# Fitting a nanobody to sucrose-6-phosphate hydrolase

The chemical problem at this site is that aromatic and aliphatic side chains lie among charged ones, on both strands and loops. A binder has to cover the greasy patches without burying a charge that has no partner. The target is sucrose-6-phosphate hydrolase from *Hydrogenibacillus schlegelii*, possibly a single domain of it, and the binder is a 117-residue nanobody. Every structure and outcome here is computed, and none is measured.

Target sequence: MAVTRGDRLEIDLTFDVARSTAHRFGIDVRASSNRRERTRLLYDRRARRFRFDRSRSGIVGGVREVSLSAERLRLHLFIDRSSVELFVNDGERSFTARVYPDPGSDGVLIFAEGGAVVVESMRVWRLKNIWAGMLH

Starting nanobody: QVQLVESGGGLVQAGDSLRLSCAASGRTSSIYHMGWFRQAPGKERERVASIRVGSQITDYADSVKGRFTISRDNAKRTLYLQMNTLKPEDTAVYYCAAIDFNRKGYWGQGTQVTVSS

Predicted starting complex, target first:
Amino acid sequence: MAVTRGDRLEIDLTFDVARSTAHRFGIDVRASSNRRERTRLLYDRRARRFRFDRSRSGIVGGVREVSLSAERLRLHLFIDRSSVELFVNDGERSFTARVYPDPGSDGVLIFAEGGAVVVESMRVWRLKNIWAGMLH
Amino acid sequence: QVQLVESGGGLVQAGDSLRLSCAASGRTSSIYHMGWFRQAPGKERERVASIRVGSQITDYADSVKGRFTISRDNAKRTLYLQMNTLKPEDTAVYYCAAIDFNRKGYWGQGTQVTVSS
Repeated sequence: MAVTRGDRLEIDLTFDVARSTAHRFGIDVRASSNRRERTRLLYDRRARRFRFDRSRSGIVGGVREVSLSAERLRLHLFIDRSSVELFVNDGERSFTARVYPDPGSDGVLIFAEGGAVVVESMRVWRLKNIWAGMLH
Repeated sequence: QVQLVESGGGLVQAGDSLRLSCAASGRTSSIYHMGWFRQAPGKERERVASIRVGSQITDYADSVKGRFTISRDNAKRTLYLQMNTLKPEDTAVYYCAAIDFNRKGYWGQGTQVTVSS
């Protein structure tokens, strides 16, 4: 499901894992219109593993994977063109990587496999103005 | 909750260097952004430098570029500001600041930096 577009975003996305039925689900960022290029953030619920997948993020990139068991999955992303910063579950896990997609690859999509995913909340901001609320 | 405590301020002469430190305590794993701000007498508080905790990408006010360096020791969860070639116009109270995973902001109590001619 396409959500928005942008290459300089802050995304705060929470899945209700306990109420979801999908086996695998997550979010693609920096996605091309045909979705062949993307940076994929995936939770495999049966395996209880989280994957940060850069295998289709431009220049050859890798996949990083960690064990993660949770009833809520909060993905907090800071996307700044070629940089992706991810904090999982309030900072229990973090990932920072460079990605090299085509400049036009700015799609943001939620996906689910083998069932439905419950999105508890999702908020998206342009990456600027993080400090504005602290001044005045 | 997060508490921030600055140290390293003082009285120095123009051209000198100082290094400020900010010790963070409490729920520090939830801090995503940190920065240094300053407030001179009669002026509004302004951002001096900031750093993204994850990527270590930094940003600086134009008035300090090339003279000041922000850094963070992730293991110690300590923020630093290396201030070189200090000028009288750098005189201010310097504040450590942080933004957590819910966009909530925190301030330290400040440390005075005074640069004399």

Numbering is sequential along each chain rather than by an antibody scheme. Mutations are always in the binder, and each candidate is compared with its parent, the best design so far.

## Candidate 1

Tyr32→Trp, Ser55→Arg, Phe101→Gln and Asn102→Tyr bring a steep decline in predicted affinity. In the parent, Tyr32 of CDR1 rests on the target's His76, Phe78 and Phe87, and Ser55 of CDR2 hydrogen-bonds to its Glu85. In CDR3, the Phe101 backbone bonds to target Arg74 and His76, and Asn102 to Arg74. The variant has no reliable pose, perhaps because larger side chains crowd these partners.

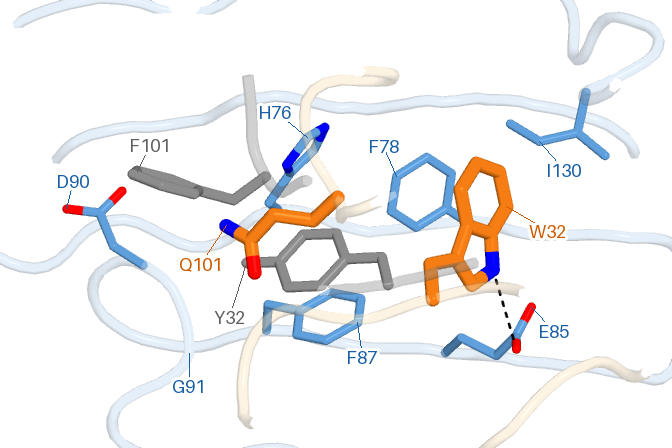
Phe101→Gln and Tyr32→Trp near target His76, Phe78, Phe87 and Asp90, with old side chains gray, new ones orange and target residues blue. These views use one predicted model apiece and draw its polar contacts as dashes; the text follows the consensus of the predictions, so the two can differ.

## Candidate 2

For Arg52→Asn, Gly54→Leu, Ile57→Asp and Ile99→Arg, the predicted call is that binding goes up. The pose shifts. In CDR2, Asn52 replaces a salt bridge to target Asp80 with a hydrogen bond, Leu54 trades a backbone bond to target Thr96 for packing on Glu85, and Asp57 remains peripheral.

Arg99 in CDR3 keeps isoleucine's packing on target Ile130, Trp131 and Met134 while adding hydrogen bonds to the backbone of Ile130 and Ala132. An aliphatic stem with a polar tip plausibly suits that loop, though the credit cannot be divided. This becomes the parent.

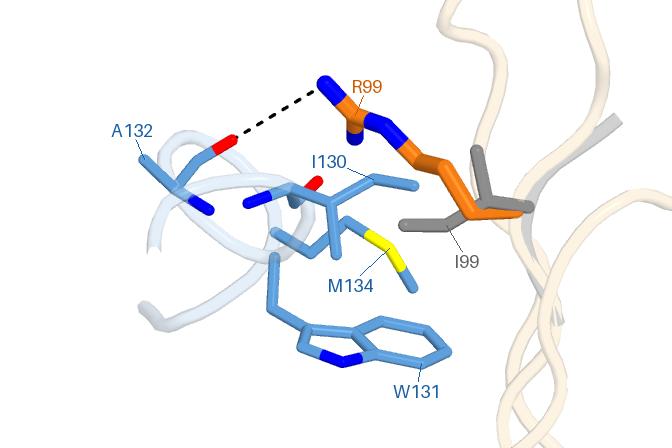
Ile99→Arg beside target Ile130, Trp131, Ala132 and Met134, with the old binder laid onto the new pose.

## Candidate 3

If Tyr32→Gln, Leu54→Asp, Ser55→Asp and Ala97→Leu are made, binding is expected to be much poorer. No dependable pose emerges. Position 32 gives up a ring that lay on target Phe78, Leu127 and Ile130, and CDR2 gains acids near target Glu85, inviting repulsion. Leucine may also be too large where Ala97 meets the target's Trp131.

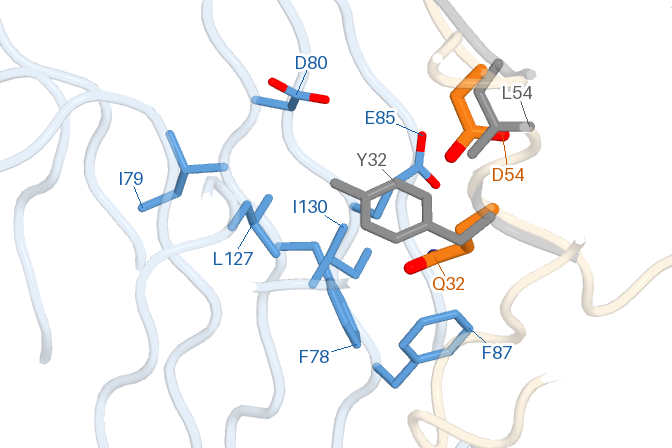
Tyr32→Gln and Leu54→Asp, laid onto the parent's pose, near target Phe78, Glu85, Leu127 and Ile130.

## Candidate 4

The computed consequence of Ser50→Val and Asp59→Gly, both in CDR2, is greatly weakened binding. The parent's Ser50 sits against target Trp131, and its Asp59 forms salt bridges with target Arg8 and Arg81. Glycine cannot make those bridges, and branched valine may crowd the indole, but the variant's pose is too uncertain to tell.

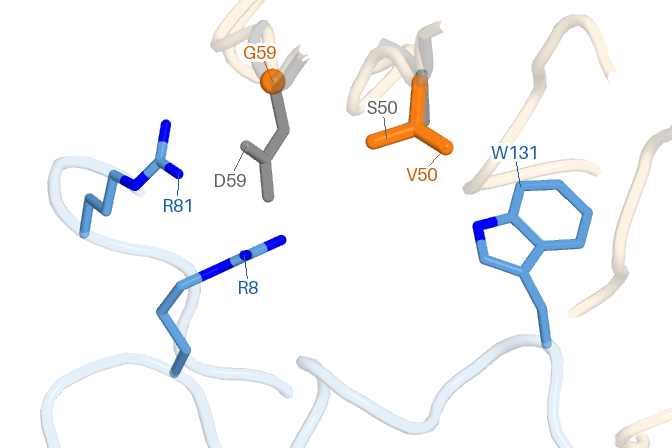
Ser50→Val and Asp59→Gly, laid onto the parent's pose, with target Arg8, Arg81 and Trp131.

## Candidate 5

For the variant with Ser30→Gly, His33→Ala, Val53→Leu and Asp57→Ile, predicted binding strength shrinks sharply. His33 in CDR1 hydrogen-bonds to the target's Asp80 and leans on its Ile130 and Trp131, while the other positions make little or no contact. With no trustworthy new pose, the loss cannot be pinned on any one mutation.

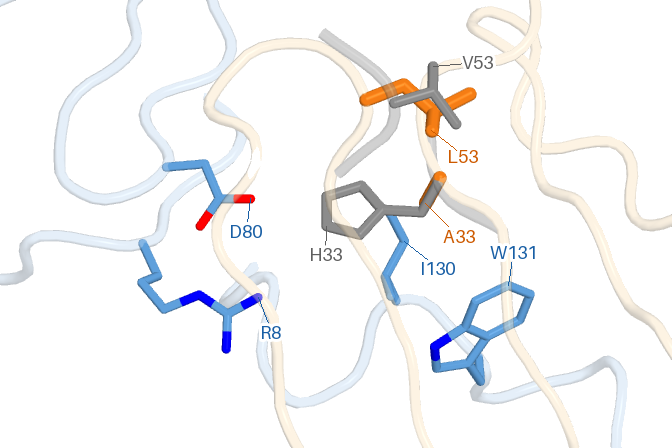
His33→Ala and Val53→Leu, laid onto the parent's pose, with target Asp80, Ile130 and Trp131.

## Candidate 6

With Asp57→Gln, Ala97→Val, Ala98→Tyr and Gly105→Leu, the modelled hold on the target loosens drastically. Asp57 only skirts target Asp80 to Ser82. The small CDR3 residues touch or graze the target's Trp131 and Met134, so enlarging them may take up room those side chains need. No convincing pose is available to check this.

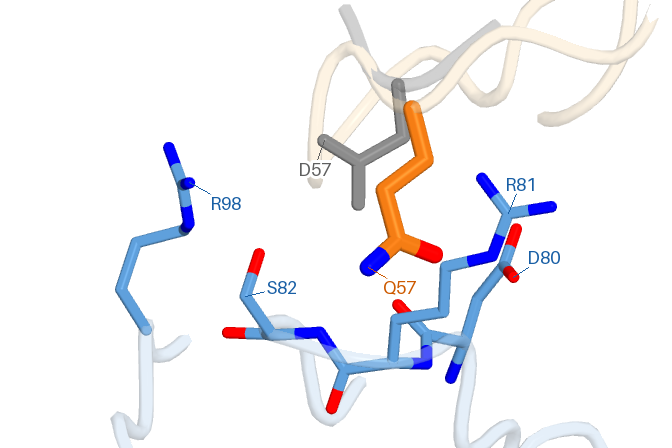
Asp57→Gln, laid onto the parent's pose, near target Asp80, Arg81 and Ser82.

## Candidate 7

His33→Ala and Phe101→Ile give an improvement in predicted affinity over the parent. The pose moves again. Ala33 gives up the bond to target Asp80 but still touches Trp131. Where Phe101 lay on target Phe78, Glu85 and Phe87, Ile101 nestles among Arg74, His76, Phe78, Phe87 and Asp90, its backbone bonded to Arg74. The binder's Ser29 also reaches the backbone of target Asp90.

The compact branched side chain may fit this patch better than a flat ring. Ala33, also present in candidate 5, is evidently tolerable in this combination. Both mutations carry forward.

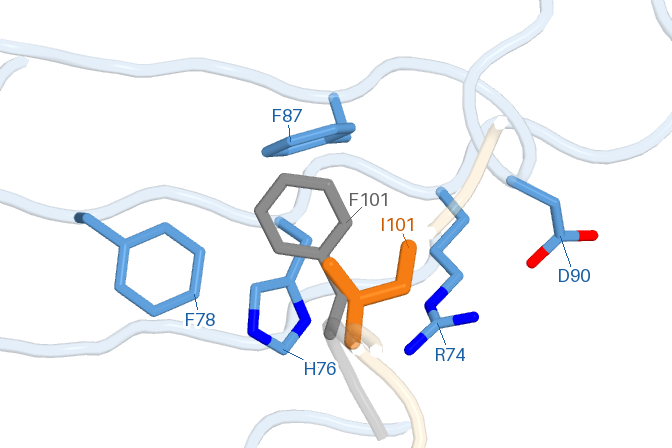
Phe101→Ile among target Arg74, His76, Phe78, Phe87 and Asp90, with the old binder laid onto the new pose.

## Candidate 8

The prediction for Leu54→Met and Ser55→His is that binding goes far down. Leu54 now covers target Glu85, Phe87, Ser94 and Thr96, and methionine lets go of Ser94. His55 merely rests on Glu85, which serine engaged through both backbone and side chain. Losing those hydrogen bonds may be the main cost, even though the binder's Asn52 picks one up to Glu85.

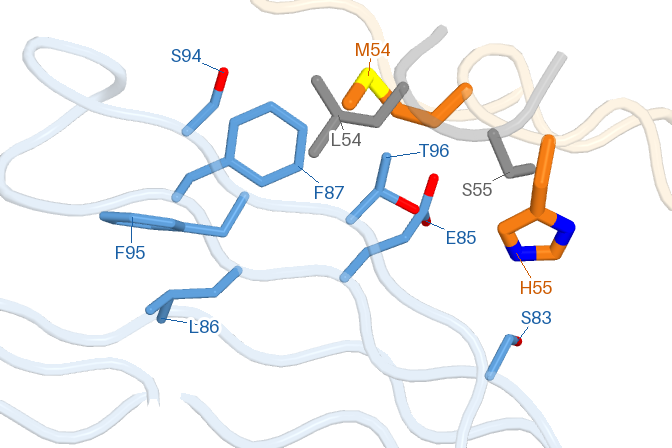
Leu54→Met and Ser55→His against target Glu85, Phe87, Ser94 and Thr96.

## Candidate 9

Making Ser29→Asp, Ser50→Thr, Ala98→Tyr and Arg103→Val is likely, by the computation, to leave binding far poorer. The variant cannot be placed with confidence. Asp29 would put an acid beside target Asp90, and Val103 removes a CDR3 arginine that pairs with target Glu10 and lies on Trp125. The added bulk at 50 and 98 could also crowd target Trp131.

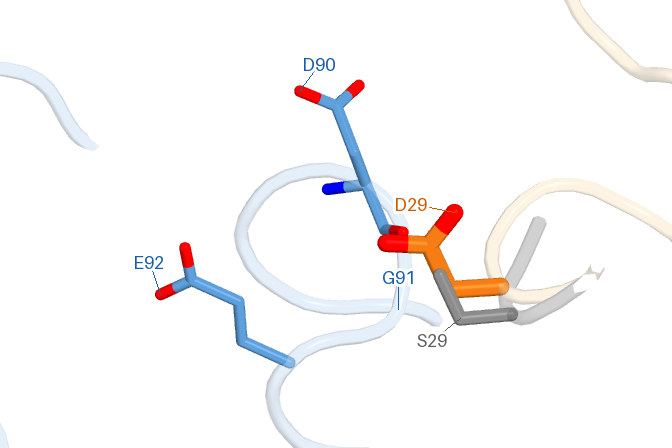
Ser29→Asp, laid onto the parent's pose, beside target Asp90, Gly91 and Glu92.

## Candidate 10

Ser30→Asp, Tyr32→Gly, Gly35→Arg and Asn102→Phe result in severely weakened predicted binding. The pose is unresolved, but the parent suggests reasons. Glycine strips away the ring covering target Phe78, Phe87 and Ile130, and Phe102 lacks asparagine's polar group for target Arg74. Charges also arrive near the target's Asp90 and Trp131, which Ser30 and Gly35 respectively only brush.

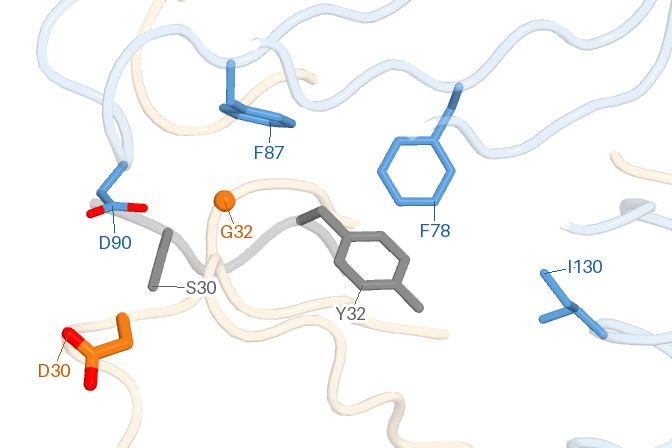
Tyr32→Gly and Ser30→Asp near target Phe78, Phe87, Asp90 and Ile130.

## Candidate 11

For the Ser50→Thr, Arg99→Phe, Ile101→Thr and Arg103→Gly variant, computed binding strength falls a long way. Again no pose is credible. CDR3 loses the arginine that bonds to the backbone of target Ile130 and Ala132, as well as the one paired with target Glu10. Thr101 offers less hydrocarbon to the target's phenylalanines, and Thr50 adds a branch beside its Trp131. Any of these could contribute.

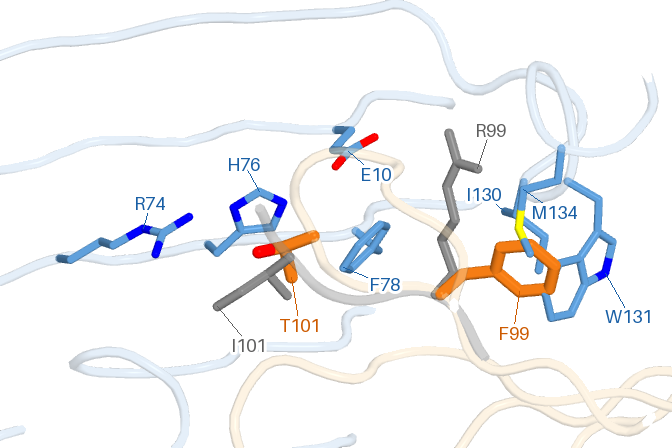
Ile101→Thr and Arg99→Phe, laid onto the parent's pose, with target Arg74, His76, Phe78, Ile130 and Met134.

## Candidate 12

With Asn52→Arg and Tyr106→Phe, the binder's predicted hold tightens greatly. Asn52 hardly reaches target Glu85, whereas arginine lies along it and forms a salt bridge. The binder's Ser50 also gains a hydrogen bond to target Trp131. Position 106 in CDR3 only grazes target Met134 with either ring, so the arginine is the likelier cause, though it is not tested alone.

This restores the starting residue at 52, whose charge partner was originally target Asp80. The useful side chain seems to depend on the pose. This is the new parent.

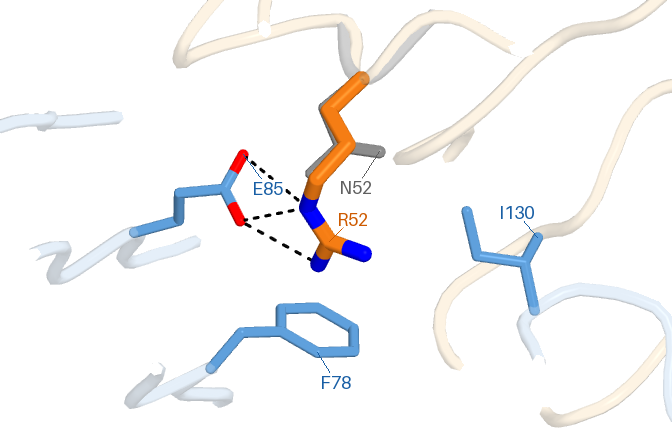
Asn52→Arg with target Phe78, Glu85 and Ile130.

## Candidate 13

Ser29→His, Ala98→Asp, Ile101→Ser and Arg103→Tyr produce a large decline in predicted affinity. His29 loses touch with target Asp90 and Gly91, and Asp98 stays marginal. Ser101 keeps the backbone bond to target Arg74 but none of isoleucine's packing, which suggests that this bond alone is not enough. Tyr103 still lies on target Trp125 and finds Asp12 and Arg123, but forfeits the Glu10 salt bridge.

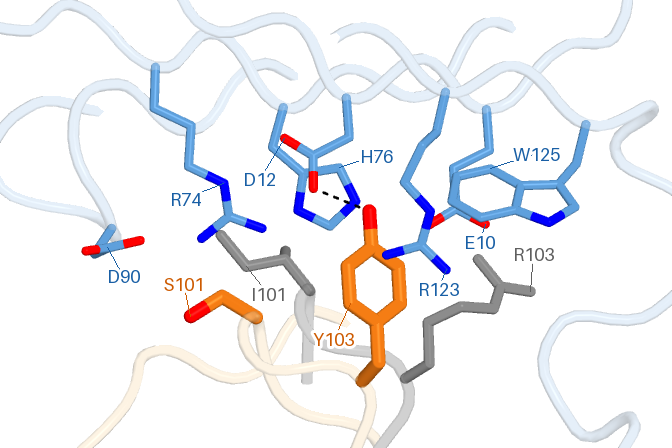
Ile101→Ser and Arg103→Tyr with target Glu10, Asp12, Arg74, His76 and Trp125.

## Candidate 14

For Tyr32→Phe and Leu54→Phe, the computed verdict is that binding is sharply down. Phe32 keeps tyrosine's packing partners. Phe54 retains only target Phe87, abandoning Glu85, Ser94 and Thr96, and the binder's Ser29 comes away from target Asp90. A rigid ring probably fits these strands less well than leucine, although the missing hydroxyl at 32 may matter too.

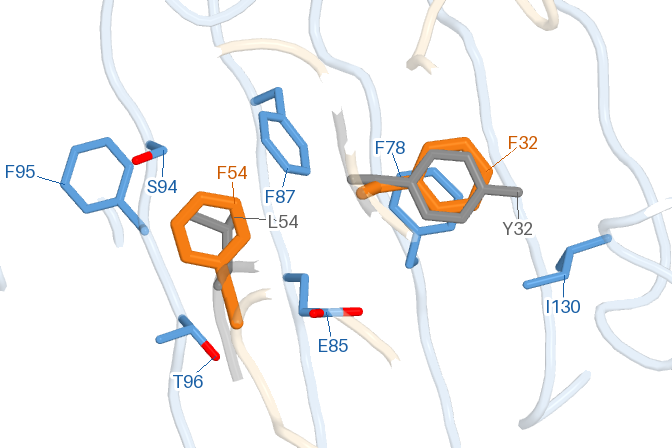
Leu54→Phe and Tyr32→Phe with target Phe78, Glu85, Phe87, Ser94, Thr96 and Ile130.

## Candidate 15

If Gly35→Glu and Phe106→Leu are made, binding is expected to be poorer. Glu35 in CDR1 brushes target Leu135 rather than Trp131, and Leu106 loses the light touch on target Met134. The pose shifts, taking the binder's framework Phe37 off Trp131 while its Arg52 and Asp59 move onto that ring. A carboxylate may be unwelcome beside this hydrophobic loop, but these faint contacts explain little.

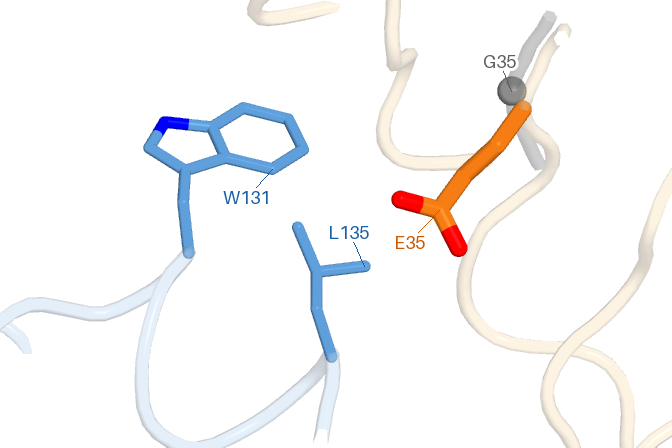
Gly35→Glu near target Trp131 and Leu135.

## What this target wants

Candidate 12 is the best design overall, with a confidently modelled interface and predicted binding far better than the start. It carries His33→Ala, Gly54→Leu, Ile57→Asp, Ile99→Arg, Phe101→Ile and Tyr106→Phe.

Final sequence: QVQLVESGGGLVQAGDSLRLSCAASGRTSSIYAMGWFRQAPGKERERVASIRVLSQDTDYADSVKGRFTISRDNAKRTLYLQMNTLKPEDTAVYYCAARDINRKGFWGQGTQVTVSS

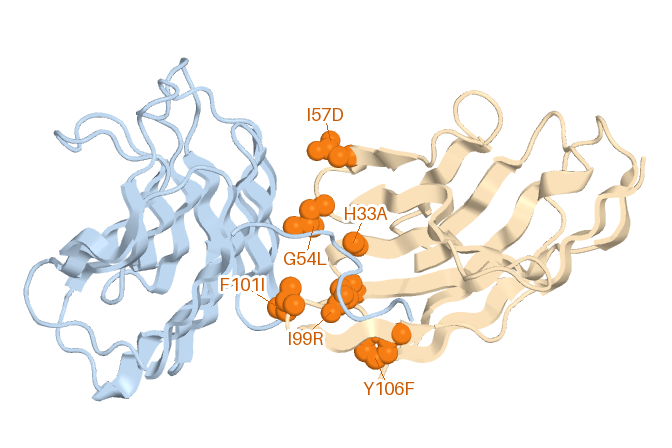
The final complex, with the target pale blue, the binder pale orange and side chains that differ from the start as orange spheres.

Over the target's strands, the predictions favor tyrosine at binder position 32, leucine at 54 and isoleucine at 101, which together cover Phe78, Phe87 and their neighbors. Around that core they favor matched polar groups: Arg52 and Ser55 for target Glu85, Arg103 for target Glu10, Asn102 for target Arg74, and Ser29 for the backbone of target Asp90.

For the target's Ile130 to Leu135 loop, they favor Arg99 to bond with the backbone, small residues at 33, 35, 50, 97 and 98 to leave room, and framework Phe37, Arg47 and Trp107 to supply packing.

They disfavor added bulk beside target Trp131, acids facing its Glu85 or Asp90, polar replacements in the hydrophobic core, and loss of the binder's paired arginines. Since every candidate combines mutations, these preferences are inferences from the whole series.